# Nanobody substitutions against a thioredoxin-dependent peroxiredoxin

The target was the thioredoxin-dependent peroxiredoxin of *Streptomyces ipomoeae*.

Target sequence: MSERLQPGDVAPAFTLPDADGNEVSLSDHKGRKVIVYFYPAALTPGCTKQACDFTDNLDLLAGAGYDVIGISPDTPEKLAKFREKESLKVTLLGDPDKQVLDAYGAFGEKKNYGKTYMGVIRSTIVVDEEGKVERALYNVRATGHVAKIIKDLGI

Starting nanobody, numbered sequentially along the chain: QVQLQESGGGLVQAGGSLRLSCAASRSISLFDSLNWYRQPPGMQRELVATITQSGSTNYADSVKGRFTISRDRARNTVYLQMNSLKPEDTGVYYCNAVAINVFSGRTEQYWGQGTQVTVSS

The predicted pose of the binder on its target:
Amino acid sequence: MSERLQPGDVAPAFTLPDADGNEVSLSDHKGRKVIVYFYPAALTPGCTKQACDFTDNLDLLAGAGYDVIGISPDTPEKLAKFREKESLKVTLLGDPDKQVLDAYGAFGEKKNYGKTYMGVIRSTIVVDEEGKVERALYNVRATGHVAKIIKDLGI
Amino acid sequence: QVQLQESGGGLVQAGGSLRLSCAASRSISLFDSLNWYRQPPGMQRELVATITQSGSTNYADSVKGRFTISRDRARNTVYLQMNSLKPEDTGVYYCNAVAINVFSGRTEQYWGQGTQVTVSS
Repeated sequence: MSERLQPGDVAPAFTLPDADGNEVSLSDHKGRKVIVYFYPAALTPGCTKQACDFTDNLDLLAGAGYDVIGISPDTPEKLAKFREKESLKVTLLGDPDKQVLDAYGAFGEKKNYGKTYMGVIRSTIVVDEEGKVERALYNVRATGHVAKIIKDLGI
Repeated sequence: QVQLQESGGGLVQAGGSLRLSCAASRSISLFDSLNWYRQPPGMQRELVATITQSGSTNYADSVKGRFTISRDRARNTVYLQMNSLKPEDTGVYYCNAVAINVFSGRTEQYWGQGTQVTVSS
């Protein structure tokens, strides 16, 4: 079970495919702050709300110096369907091996109706311009999260 | 902060085996690589084995086929299985973890205190 990230940690590197199959790396974003969020599955209600909320606020976040990346275990093909269906503009990356989810502490034990299973922990990690974790938020709610993070960041 | 603690060293006869362990105080998934180094008597520290985040391994030529690096993510532990030990394998063995900051290009390295391995003829 990977341990959660803490402020000051070196943000774990990644290179993952986007919805078009193009590789996107954390290093592509150096010099900017990056919101990296983790969600369980494309094309589900909570994950859709979260991705749509980020899409709706992308210009505001970019103007404040933030790039936004969403990561799930979905394949690029499924992410392409998700993007098309919901008219998403937020960058979505697939981590089917869950290695990046694990490195970020976003995969672990969950409970559903009293049963325990391993799954994606809905998480938001803010990486500063220096490549360090600025904030690490775990077990976030899908609804209202984007508004909350915008307020907490002072935007 | 990150602490690494080695164990499993000792005195062993040539041809014998030892298994070294390195327990990490943080998740080993945080690191880009986990490594074993050794320092033979009177010599410089040398890289022995590497395991990367993806699970790829690499070995010094002097230990290939005899040593195996592995990890247990659930226990935050990295291992070095050392078989067919030779007197030349004698030295202090160090656990090392590396985190690469891809914005700055800097590495952050963490070292254990070392464990002595002595192989008698």

All structures and effects on binding were computed predictions, not measurements.

## R26Q

In CDR1 of the binder, Arg26 lay against target Glu3 and Gln6 and formed salt bridges with Glu3 and Asp9. In silico, the affinity of the R26Q mutant declined relative to the starting design, and arginine was kept. The mutant could not be placed reliably on the target, but the likely cost was the loss of a positive charge beside these acidic residues.

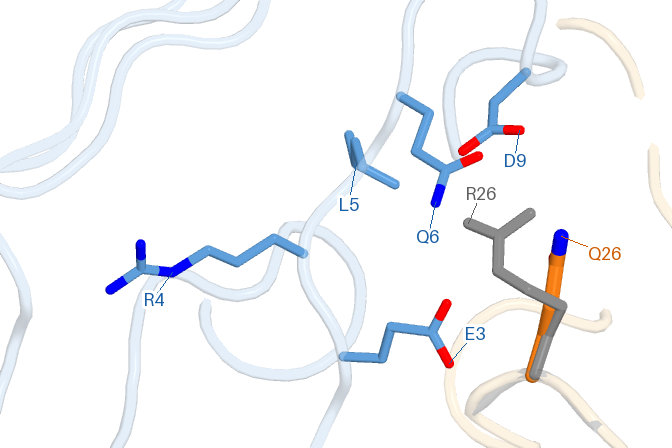
R26Q overlaid on the earlier pose, with the old side chain in gray, the new one in orange, and target Glu3, Arg4, Leu5, Gln6 and Asp9 in blue. Each close-up shows one of several predicted models, with close polar atoms joined by dashes; some don't hold up in repeat predictions, and the text doesn't count them.

## F103W

Phe103 in CDR3 sat among target Leu26, Ser27, His29, Lys30, Val127 and the Glu129–Gly131 loop. The sequence containing F103W was predicted to bind much more loosely and was discarded. No dependable pose emerged. The larger indole may have fitted poorly between the target's helix and loop.

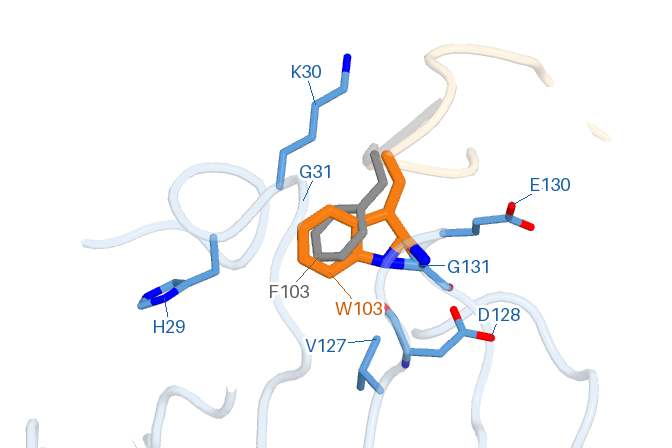
F103W beside target His29, Lys30, Val127, Glu130 and Gly131.

## S54Q

Ser54 in CDR2 had no persistent contact with the target. With S54Q, the computed affinity stayed about where it was, and serine was retained. Glutamine made no lasting contact either, suggesting that this position lay outside the main interface.

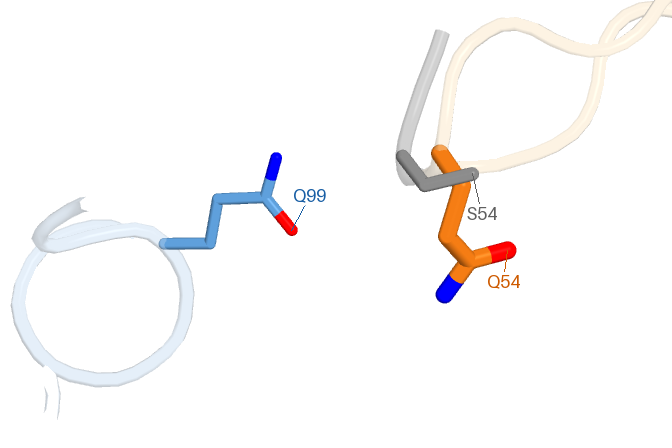
S54Q shown with target Gln99.

## S54F

The same noncontacting binder serine was next replaced by phenylalanine. For the S54F mutant, predicted affinity held steady, and the substitution was not adopted. The ring only grazed target Gln99, probably burying too little surface to matter.

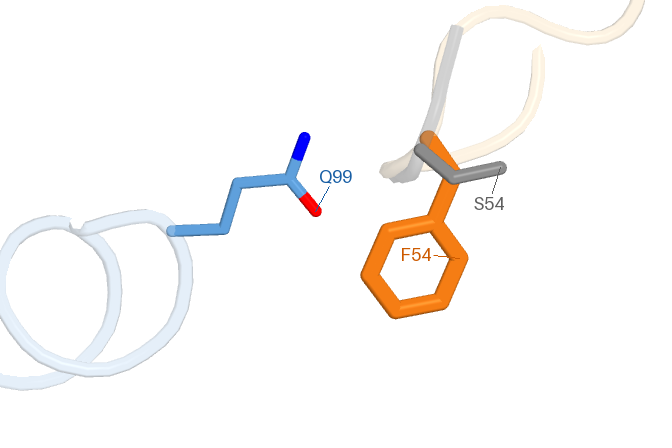
S54F shown with target Gln99.

## V102H

Val102 in CDR3 rested against target Ala13, Leu26 and Ser27. The modelled interaction suffered severely with V102H, so valine stayed. The mutant's binding geometry was uncertain, but a bulkier, more polar imidazole was plausibly a poor match for this small, largely nonpolar patch.

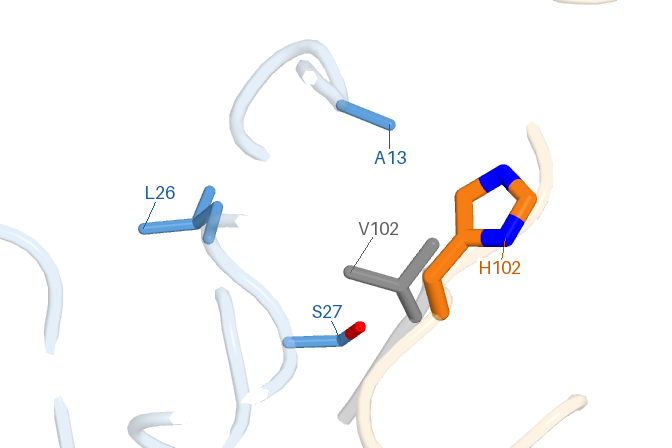
V102H beside target Ala13, Leu26 and Ser27.

## F103L

F103L put an aliphatic side chain in place of the binder ring that spanned target Leu26, Ser27, His29, Lys30, Val127 and Glu129–Gly131. Predicted binding went down, and the mutant was set aside. Leucine still reached target Leu26, His29, Lys30 and Gly131, but not the rest. It apparently underfilled the site, and a new salt bridge from binder Arg106 to target Glu130 did not make up the difference.

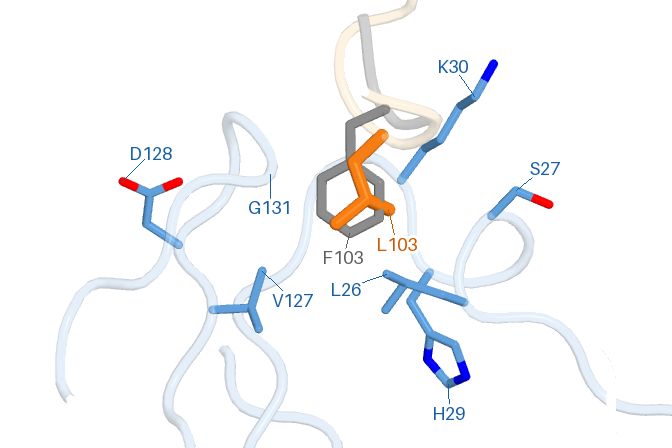
F103L among target Leu26, Ser27, His29, Lys30, Val127 and Gly131.

## N101A

Asn101 in CDR3 contacted target Val10 and hydrogen-bonded to the backbone of Glu130. In silico, the affinity of the N101A mutant fell far below that of the best design so far, which remained the starting sequence. No reliable complex was obtained. Alanine lacks the amide needed for that hydrogen bond, which may have anchored CDR3.

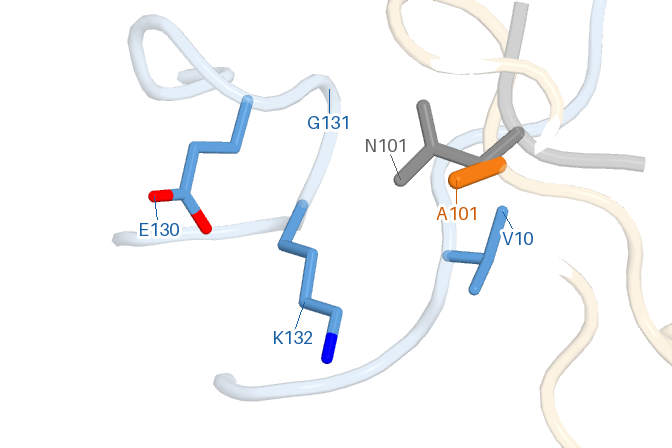
N101A beside target Val10, Glu130, Gly131 and Lys132.

## Q53R

Gln53 in CDR2 made only glancing contact with target Ala103. The sequence containing Q53R was predicted to bind more tightly and became the best design so far. Arginine brushed target Pro12, Ala13, Gln99 and Ala103. Its longer reach may have helped, although such light contacts did not clearly explain the gain.

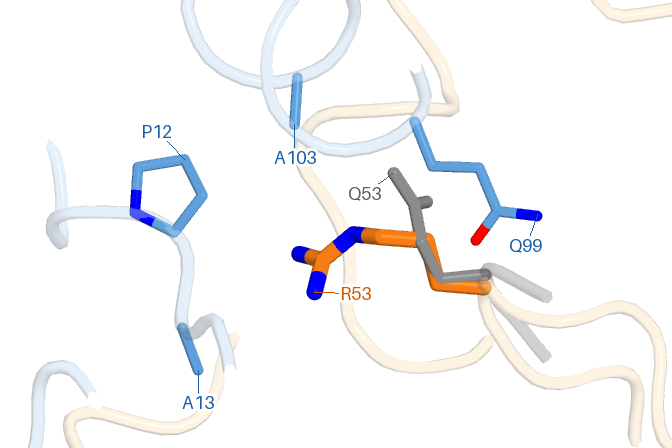
Q53R near target Pro12, Ala13, Gln99 and Ala103.

## L30Y

In the Q53R background, Leu30 of CDR1 touched target Leu5 and Ala103 only lightly. With L30Y, the computed affinity rose, and the substitution was carried forward. Tyrosine lay against target Leu5, Asp9 and Pro12 and hydrogen-bonded to the Val10 backbone. A ring tipped with a hydroxyl probably suited this loop, which offered both nonpolar surface and accessible backbone.

Binder Arg53 also gained a hydrogen bond to the backbone of target Ala13. Meanwhile, target Glu3 lost its salt bridge with binder Arg26 and its hydrogen bond with the binder's Ser27 backbone, and binder Ser29 lost a hydrogen bond to target Asp102.

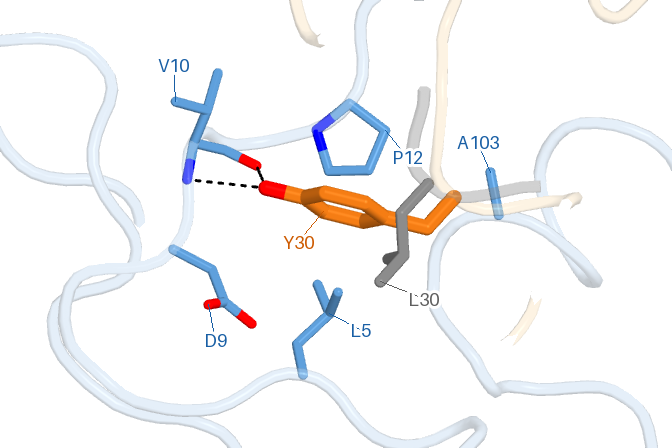
L30Y beside target Leu5, Asp9, Val10, Pro12 and Ala103.

## S29A

Ser29 in CDR1 now rested on Asp102, in a target helix, without hydrogen-bonding to it. For the S29A mutant, predicted affinity improved, making it the best design so far. Alanine kept the contact, and Arg73 in the binder framework gained salt bridges with target Glu3 and Asp102. Removing a hydroxyl with no partner on the target may have eased burial or let the arginine approach.

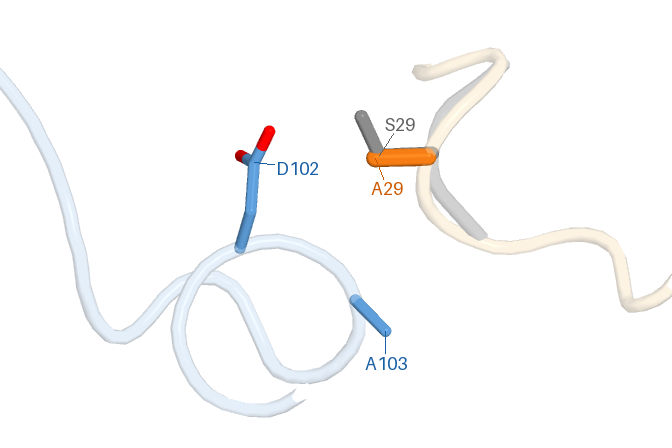
S29A beside target Asp102 and Ala103.

## F103W revisited

In the updated binder, Phe103 contacted target Leu26, Ser27, His29, Lys30 and Glu129–Gly131, and its backbone hydrogen-bonded to Lys30. The modelled interaction suffered with F103W, and phenylalanine was retained. Tryptophan preserved most of these contacts and hydrogen-bonded to the backbone of target Glu129, but binder Val102 lost contact with target Leu26. The extra bulk may have displaced its neighbor.

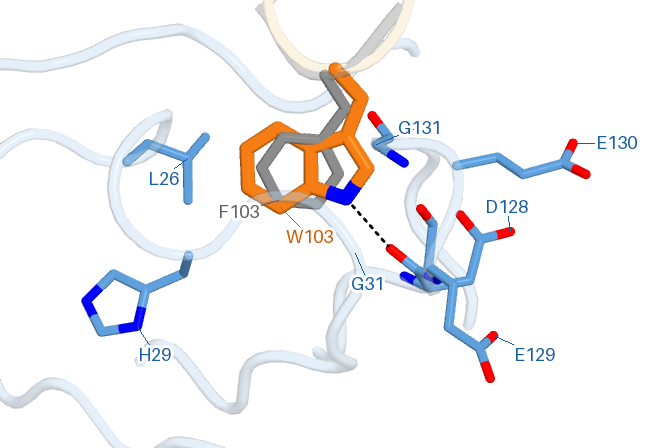
F103W among target Leu26, His29, Gly31 and Asp128–Gly131.

## A29G

A29G removed the methyl group of binder Ala29, which lay against target Asp102. Predicted binding stayed essentially level, and alanine was kept. Glycine only skimmed target Asp102 and Ala103. The backbone of binder Arg53 gained a hydrogen bond to target Gln99, while binder Tyr30 lost contact with target Asp9. The earlier benefit of S29A thus seemed to owe more to losing the hydroxyl than to packing by alanine.

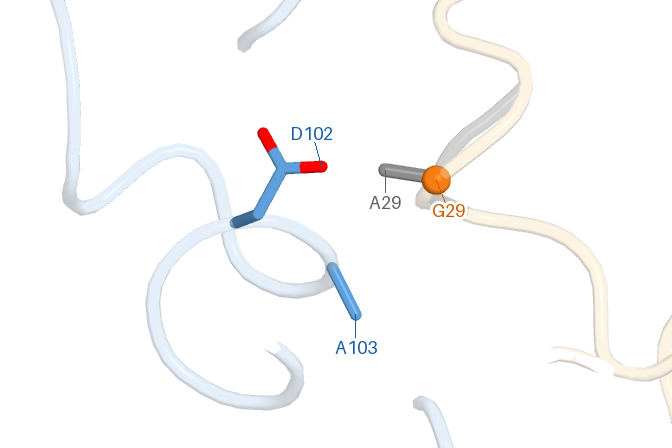
A29G beside target Asp102 and Ala103.

## Y30L

Y30L reverted the binder tyrosine that engaged target Leu5, Asp9, Pro12 and the Val10 backbone. In silico, affinity declined relative to the best design so far, and tyrosine stayed. Leucine retained only the Leu5 contact. Hydrogen bonds from binder Ser27 to target Glu3 and from binder Arg53 to target Ala13 disappeared, although binder Arg26 gained one to the backbone of target Arg4. This suggested that tyrosine both gripped the loop and helped to position Arg53.

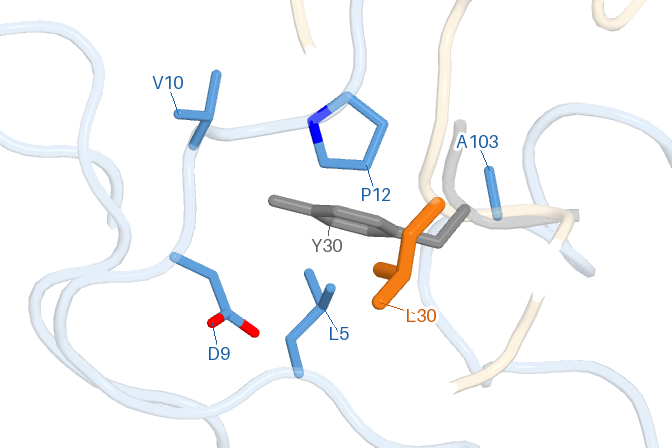
Y30L beside target Leu5, Asp9, Val10, Pro12 and Ala103.

## F103I

F103I introduced a β-branched side chain where binder Phe103 bridged the target's Leu26–Lys30 region and Glu129–Gly131 loop. The sequence containing it was predicted to bind more loosely and was not kept. Isoleucine lost contact with target His29 and Glu129, along with the backbone hydrogen bond to Lys30. CDR1 contacts also shifted: binder Ser25 and Arg26 replaced binder Ser27 at target Glu3, and binder Tyr30 left target Asp9. Like leucine, isoleucine probably could not cover the site as a flat phenyl ring did.

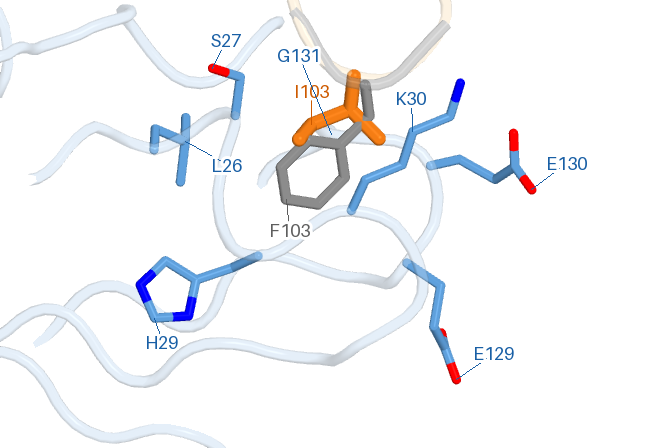
F103I among target Leu26, Ser27, His29, Lys30 and Glu129–Gly131.

## E108D

Glu108 in CDR3 leaned on target Val10 and formed a salt bridge with Lys132. With E108D, the computed affinity was about unchanged, and glutamate was retained. The shorter aspartate lost the salt bridge and scarcely reached Val10. The ion pair therefore appeared to contribute little, perhaps because water competed for both charges.

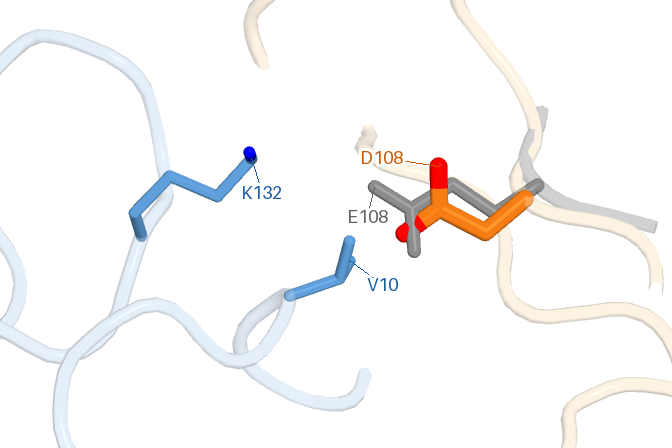
E108D beside target Val10 and Lys132.

## Combined substitutions and interface preferences

The best design overall combined S29A, L30Y and Q53R. It was predicted to bind far better than the starting nanobody, with a confidently modelled interface.

Final sequence: QVQLQESGGGLVQAGGSLRLSCAASRSIAYFDSLNWYRQPPGMQRELVATITRSGSTNYADSVKGRFTISRDRARNTVYLQMNSLKPEDTGVYYCNAVAINVFSGRTEQYWGQGTQVTVSS

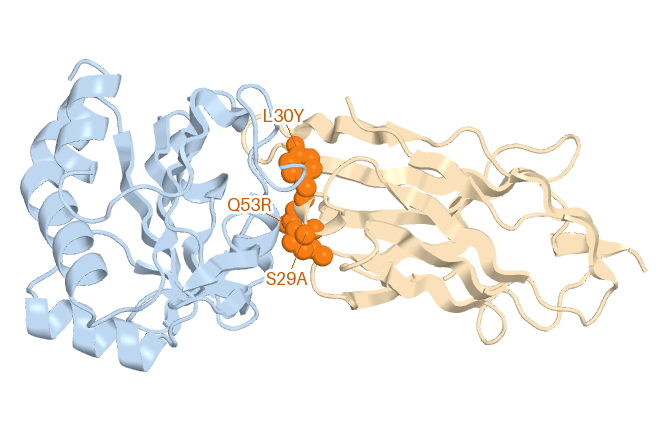
The final complex, with the target in pale blue, the binder in pale orange and the substituted side chains as orange spheres.

The predictions favored a closely fitted CDR3. Asn101 supplied an amide for the backbone of target Glu130, Val102 a compact nonpolar group for target Ala13, Leu26 and Ser27, and Phe103 a phenyl ring between the target's Leu26–Lys30 region and Glu129–Gly131 loop.

Elsewhere in the binder, they favored a positive Arg26 near target Asp9, an aromatic, hydrogen-bonding Tyr30 on the target's N-terminal loop, and a long Arg53 reaching the backbone of target Ala13. Position 29 did best with a small residue lacking a hydroxyl, next to the pairing of binder Arg73 with target Asp102. Binder positions 54 and 108 tolerated the substitutions tested. The predictions argued against neutralizing position 26, returning to leucine at 30, removing the amide at 101, placing histidine at 102, or using a larger ring or an aliphatic side chain at 103.